A bulky tryptophan, with a tyrosine close by on either side in the sequence, marks one end of the binding site on this AtpZ/AtpI family protein from Shewanella. The rest of the site is helical and largely hydrophobic, with scattered polar and charged residues.

Target sequence: MSANEQVELAAVKRSMVMTQVVGLPGTIMIGFGIYGLWGYGRELHSFLADPINCYGLLAVGGLIALWESIKIIKLAKRRKQLEDQLAK

The starting design is a 94-residue minibinder: PKLEKIIDKINKARIVFIVIFFKAPLAKKKGGEGLEEIIEELEELIEEMEEILEELEEEEEEEPDIINFLAAMLAIMLFLARHMLKHLKEEANS

Here is the predicted structure of the unmutated complex.
Amino acid sequence: MSANEQVELAAVKRSMVMTQVVGLPGTIMIGFGIYGLWGYGRELHSFLADPINCYGLLAVGGLIALWESIKIIKLAKRRKQLEDQLAK
Amino acid sequence: PKLEKIIDKINKARIVFIVIFFKAPLAKKKGGEGLEEIIEELEELIEEMEEILEELEEEEEEEPDIINFLAAMLAIMLFLARHMLKHLKEEANS
Repeated sequence: MSANEQVELAAVKRSMVMTQVVGLPGTIMIGFGIYGLWGYGRELHSFLADPINCYGLLAVGGLIALWESIKIIKLAKRRKQLEDQLAK
Repeated sequence: PKLEKIIDKINKARIVFIVIFFKAPLAKKKGGEGLEEIIEELEELIEEMEEILEELEEEEEEEPDIINFLAAMLAIMLFLARHMLKHLKEEANS
């Protein structure tokens, strides 16, 4: 019983870490998209000079960020449940 | 354990990064109101990310593929943050 809960707690913690690592590229995409849309992209790369590409980066980065946010909220709730059960 | 703490620091920096990147264009639209405060926040973010990168380089022995990935991502964030800071300072001086 307790050992199964300890194993699940460790798995939830690993999932939270991996979710956050995957979210890093999303953050970078949002940053580049904003930077490019406000007129600065030309000096970095021709890809960022095209506003369609910048909107694409924001869209994809934003979707990754949304997915990460939802998953982290669910995992954090599950983590708290398991920690409360183990404290009993 | 050490890597989890470093990732936590990276995630806090990510939030600040996103906030600053949304706030900076808004300050430009408002005629530069609050721009100096954003510049200070961005300078602090850059210093924090540089410190995190140093911590990553010291943590080389555990899961080097993940450490290299995190370092690369953080270096890209620093590159972009430094370029944003340059432009904000130029805007403040004009």

None of the binders described here has been made or assayed, and all structures and binding effects are predictions. The minibinder meets the target with its first and third helices. Each design is compared with the baseline, the best sequence up to that point, and mutations always refer to the binder.

## Design 1: R14F and F22W

The helix 1 mutations R14F and F22W are predicted to weaken binding greatly. In the baseline, the binder's R14 lies against target G23, L24 and T27, hydrogen-bonds to T27 and the backbone of Q20 and G23, and forms a salt bridge with E68. Binder F22 rests on target I30 and I34. Phenylalanine cannot supply arginine's polar bonds, but the variant has no reliable modelled placement, and the two effects cannot be separated.

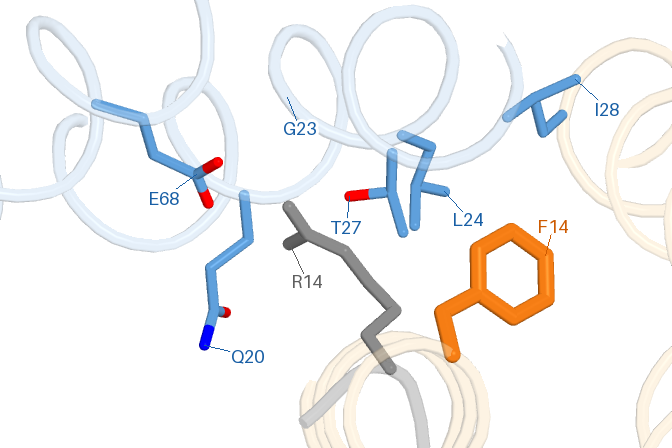
R14F near target Q20, G23, T27 and E68, with the old side chain gray, the new one orange and target residues blue. Here and below, any dashes link polar atoms that lie close in one sampled model; the text counts only contacts that most of the models share.

## Design 2: R14L and M77V

With R14L and M77V, predicted affinity is much lower, and the binding mode is uncertain. Leucine retains a hydrocarbon side chain but has no charge to offer target E68. In helix 3, valine shortens a side chain that reached target I28. Either change could contribute.

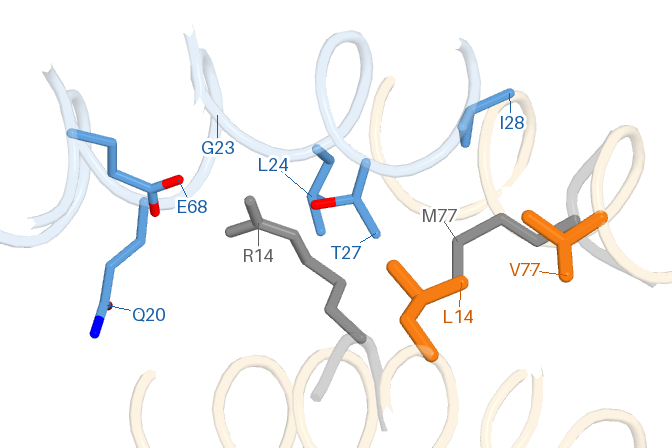
R14L and M77V with target Q20, G23, L24, T27, I28 and E68.

## Design 3: H87R

H87R, near the end of helix 3, is predicted to strengthen binding. Both residues touch target Y35 and Y40 and hydrogen-bond to Y35, but arginine turns histidine's hydrogen bond with target E43 into a salt bridge. Binder M84 also gains contact with Y35. A long, positive side chain appears well suited to aromatic rings bordered by an acid. This design becomes the baseline.

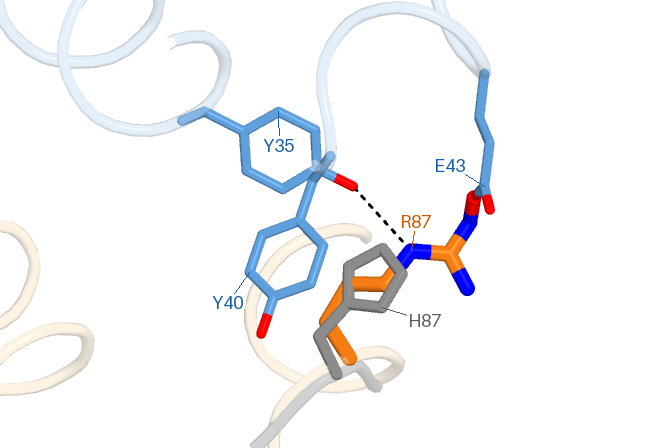
H87R beside target Y35, Y40 and E43.

## Design 4: I66L

I66L, in helix 3, is predicted to be neutral. Isoleucine only grazes target M18, whereas leucine settles against V21. The binder's R14 meanwhile loses its hydrogen bond to the target Q20 backbone, which may offset the gain. The baseline stands.

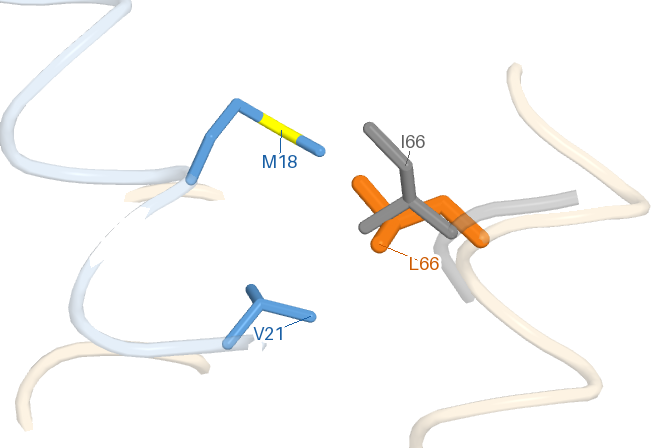
I66L with target M18 and V21.

## Design 5: I18S

The binder carrying I18S is less likely to bind, by the model. Isoleucine covers target T27 and I30, while the small, polar serine scarcely reaches T27. Nearby binder residues R14 and F17 also lose some contacts, and a new hydrogen bond from binder E91 to target Y40 apparently does not compensate. Hydrophobic bulk here seems to help seat helix 1.

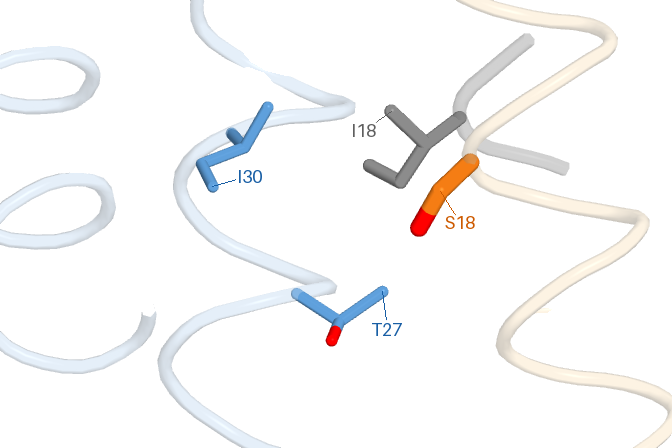
I18S next to target T27 and I30.

## Design 6: K30R

K30R leaves predicted binding essentially unchanged and is not kept. Neither side chain makes lasting contact with the target, and the positive charge is conserved. Binder I66 picks up contact with target M18, to no evident benefit.

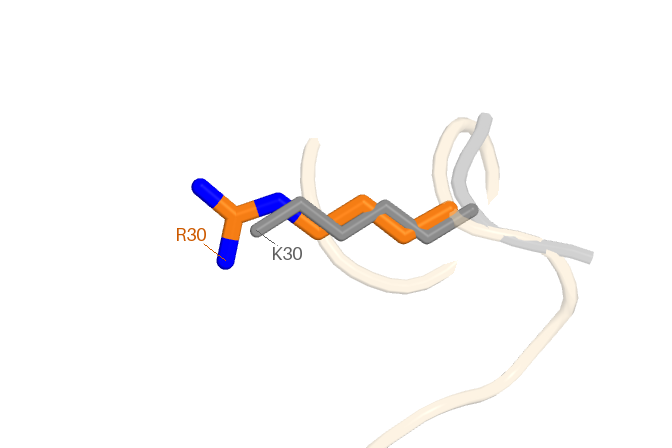
K30R, with no target residue near enough to show.

## Design 7: R14W

On its own, R14W is predicted to be strongly deleterious, and the model finds no dependable complex. Tryptophan can donate a hydrogen bond, but its rigid, uncharged rings probably cannot follow arginine's path across target G23 and T27 to E68. This single mutation shows that replacing the binder's R14 can be enough to disrupt the modelled interface.

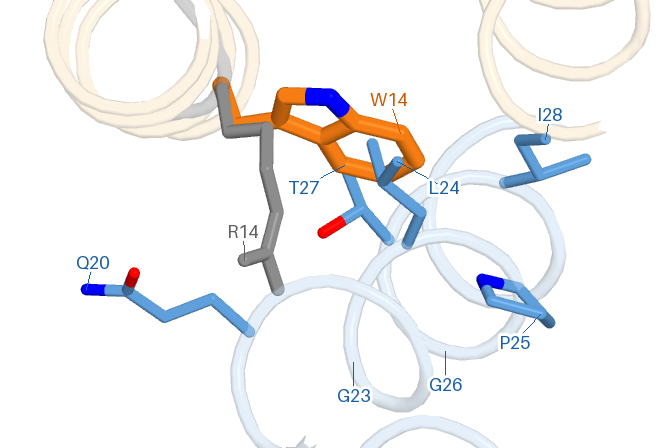
R14W laid onto the earlier design's pose, near target Q20, G23, L24 and T27.

## Design 8: R14Y and I76F

Predicted binding is far weaker with R14Y and I76F. Tyrosine's hydroxyl cannot replace the salt bridge to target E68, and phenylalanine enlarges a helix 3 residue that lay against target I28 and F32. With no trustworthy structure of the variant, the effect of I76F remains unknown.

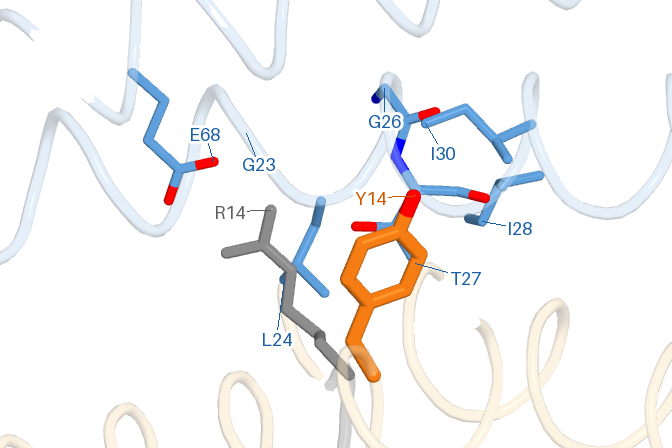
R14Y laid onto the earlier design's pose, near target G23, L24, T27 and E68.

## Design 9: E91Q

E91Q has little effect on predicted affinity. At this end of helix 3, glutamate brushes target Y40 and glutamine brushes W38. Such marginal contact probably makes the charge unimportant, and glutamate stays.

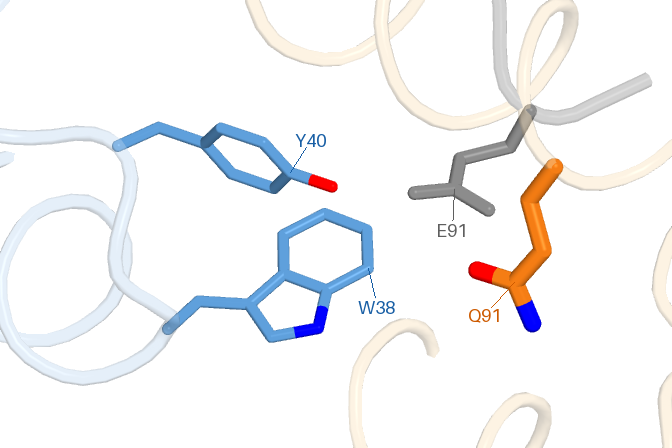
E91Q with target W38 and Y40.

## Design 10: P1S, D8N, P25Y and L42A

Predicted affinity is higher with P1S, D8N, P25Y and L42A together. The binder's proline at position 25 touched only target W38, whereas tyrosine spreads across I34, L37 and W38. Binder A24 and K28 also come to rest on W38, and binder E4 forms a salt bridge with target R79, although M84 leaves target Y35.

The other mutated positions have no persistent target contact before or after. A broad ring on this hydrophobic patch is therefore the likeliest explanation, though P25Y is not tried alone. All four mutations enter the baseline.

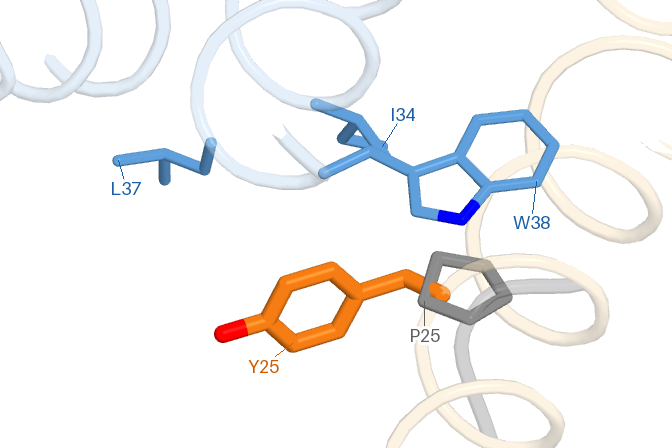
P25Y against target I34, L37 and W38.

## Design 11: M73Q, F79L, R87D and E91K

The combination of M73Q, F79L, R87D and E91K is predicted to weaken binding severely. Aspartate keeps the hydrogen bond to target Y35 but loses the W38 contact and the E43 salt bridge, placing like charges near each other. Q73 gives up target P25, L79 no longer holds target L44, and K91 lacks the hydrogen bond that glutamate makes to target Y40 in this baseline. The damage may well be shared along helix 3.

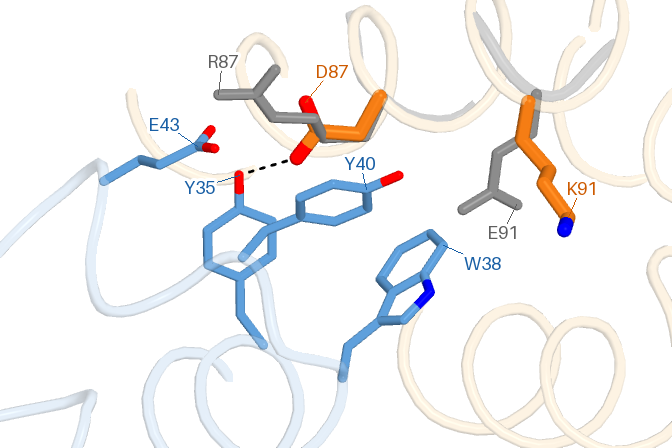
R87D and E91K near target Y35, W38, Y40 and E43.

## Design 12: E61D

For E61D, the model predicts about the same affinity. This helix 2 position does not engage the target with either acid, so shortening the side chain offers nothing to the interface. The baseline is retained.

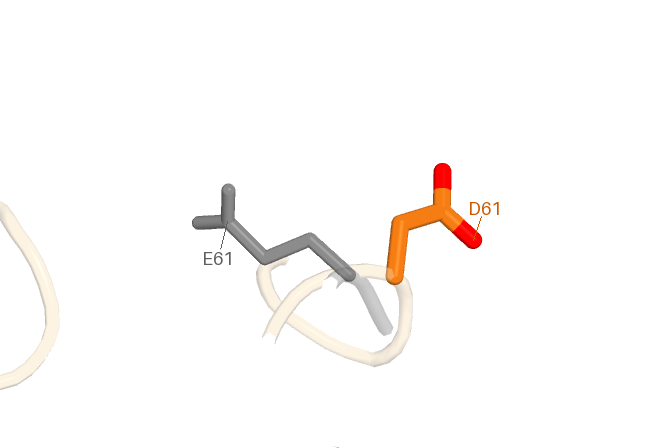
E61D, with no target residue within drawing range.

## Design 13: R14Y

R14Y alone makes the binder much less likely to bind, by the model, and leaves its position on the target unresolved. Tyrosine thus needs no help from I76F to do harm. As with tryptophan, the probable cause is the loss of arginine's hydrogen bonds and its pairing with target E68.

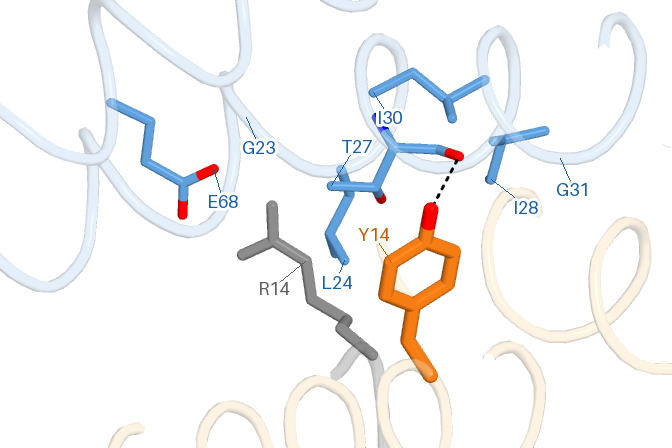
R14Y with target G23, L24, T27 and E68.

## Design 14: F69Q, L80N, L88F and E91V

Together, F69Q, L80N, L88F and E91V lower predicted affinity. Binder F69 covered target V21 and P25, but glutamine hardly meets V21. N80 gains a hydrogen bond to the target G31 backbone while losing leucine's contact with Y35. F88 stays on target W38, and V91 trades the Y40 hydrogen bond for contact with W38. Polar amides on hydrophobic surfaces are a plausible cost, though no mutation is isolated.

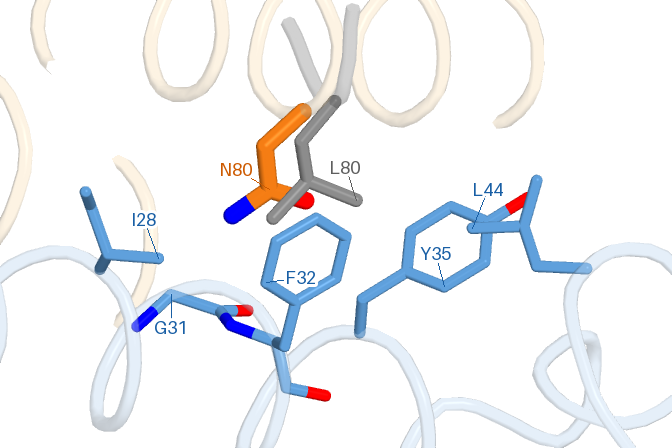
L80N among target G31, F32 and Y35.

## Design 15: L80M

L80M is predicted to be deleterious. Methionine keeps contact with target G31 and F32 but not Y35. Binder F17 and F21 come away from G31, and the hydrogen bond to Y35 passes from binder R87 to H83. Since both side chains are hydrophobic, leucine's branched shape seems to matter for the fit.

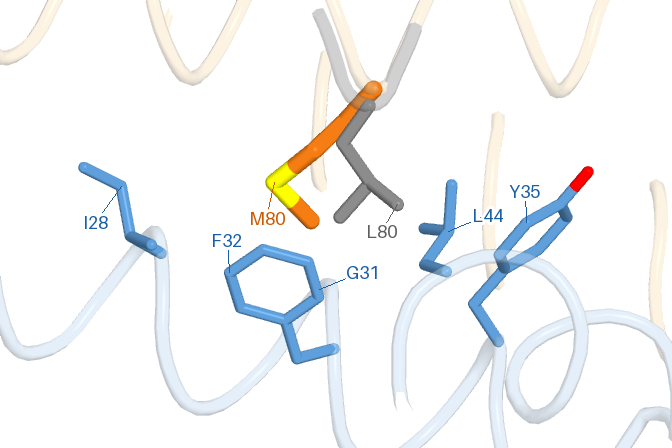
L80M among target G31, F32 and Y35.

## Design 16: I18L, F69W, L80Y and R87L

Predicted affinity falls sharply with I18L, F69W, L80Y and R87L. L18 preserves its predecessor's contacts, as does W69, which adds a hydrogen bond to the target V21 backbone. Y80, however, leaves target G31 and reaches L44, while L87 loses the Y35 hydrogen bond, the W38 contact and the E43 salt bridge. Positions 80 and 87 are the likelier culprits, and new hydrogen bonds from binder K28 and H83 do not rescue the design.

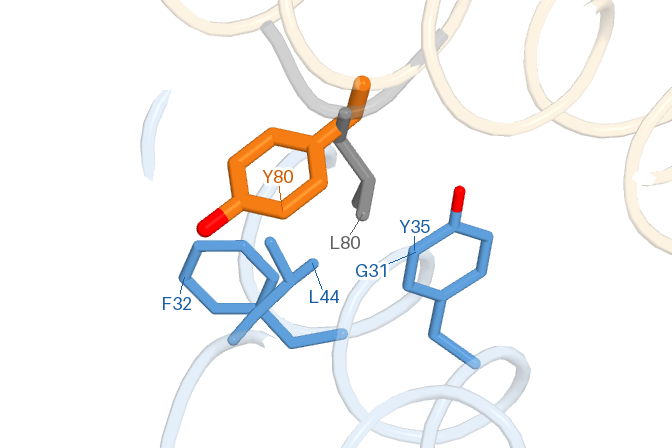
L80Y with target G31, F32, Y35 and L44.

## Design 17: R14Y and L88F

Pairing R14Y with L88F gives much weaker predicted binding, with no credible docked arrangement. R14Y has a similar effect alone, so little can be learned about replacing the binder's L88, which lies against target W38.

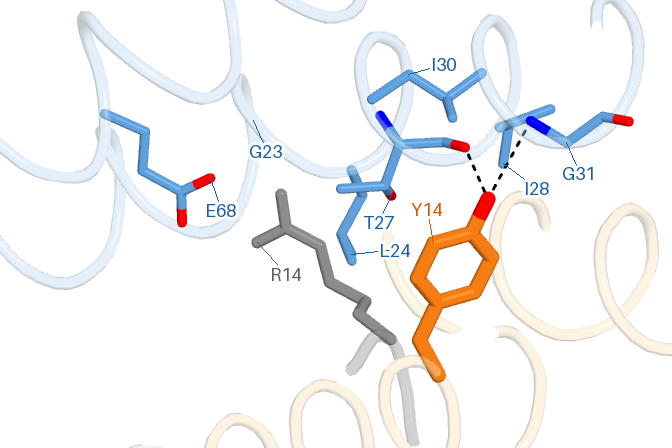
R14Y near target G23, T27, I30 and E68.

## Design 18: L70I

L70I, in helix 3, is predicted to be beneficial. Leucine only skims target V21 and L24, while isoleucine sits firmly on both, although binder I10 loses contact with L24. Branching closer to the backbone probably puts the same hydrophobic volume where this surface can use it. The mutation is carried forward.

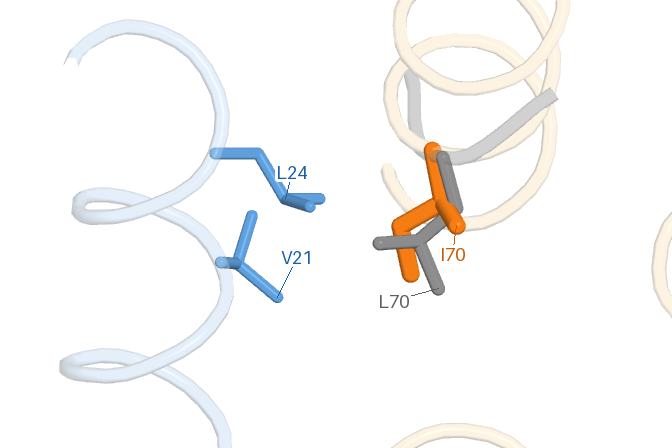
L70I against target V21 and L24.

## Design 19: N11S and I66L

With N11S and I66L, predicted binding is stronger. Serine keeps the hydrogen bond to target Q20 with less bulk, and leucine extends position 66 from target M18 to V21 as well. Binder I7 gains target V17, I10 regains L24, and the binder's R14 recovers its bond to the Q20 backbone, while F69 loses target P25. I66L was predicted to be neutral in an earlier baseline, so the benefit may come from N11S, the combination or the changed surroundings. Both are kept.

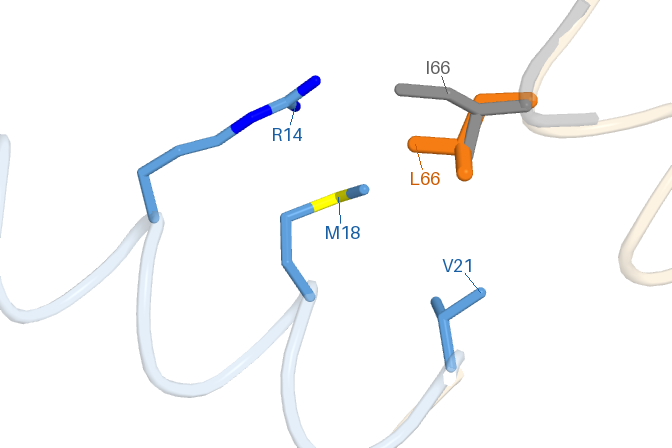
I66L with the target's R14, M18 and V21.

## What the target asks of a binder

Design 19 is the best overall, with a confidently modelled interface and much stronger predicted binding than the starting design. It carries P1S, D8N, N11S, P25Y, L42A, I66L, L70I and H87R.

Final sequence: SKLEKIINKISKARIVFIVIFFKAYLAKKKGGEGLEEIIEEAEELIEEMEEILEELEEEEEEEPDLINFIAAMLAIMLFLARHMLKRLKEEANS

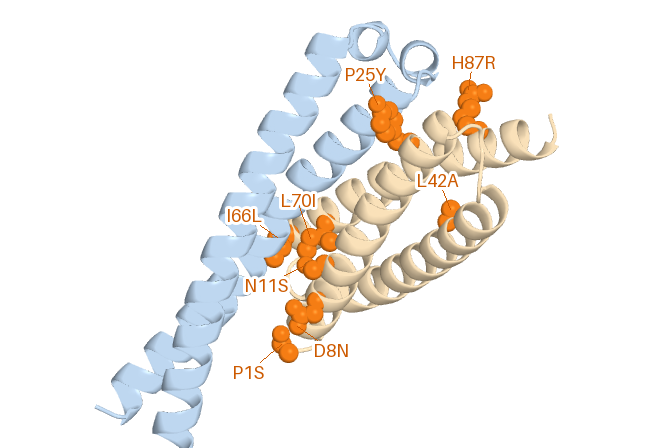
The final complex, with the target pale blue, the binder pale orange and the side chains that differ from the start as orange spheres.

The predictions favor a hydrophobic interface secured by two binder arginines. R14 bonds to the target's Q20 and G23 backbone, T27 and E68, and every design replacing it is predicted to bind far more weakly. R87 lies against target Y35 and Y40 and pairs with E43.

Around these anchors, the model prefers branched hydrophobic residues: isoleucine at binder position 18 for target T27 and I30, isoleucine at 70 for V21 and L24, and leucine at 80 for G31, F32 and Y35. Tyrosine at binder position 25, covering target I34, L37 and W38, is supported only in combination, as are serine at 11 and leucine at 66.

The changes to avoid are aromatic or aliphatic replacements for the binder's R14, a small polar residue at 18, and even a similarly sized substitute such as methionine at 80. More tentatively, the predictions discourage an acid or leucine at 87 and polar residues at 69 and 73. Conservative changes at binder positions 30, 61 and 91 make little predicted difference.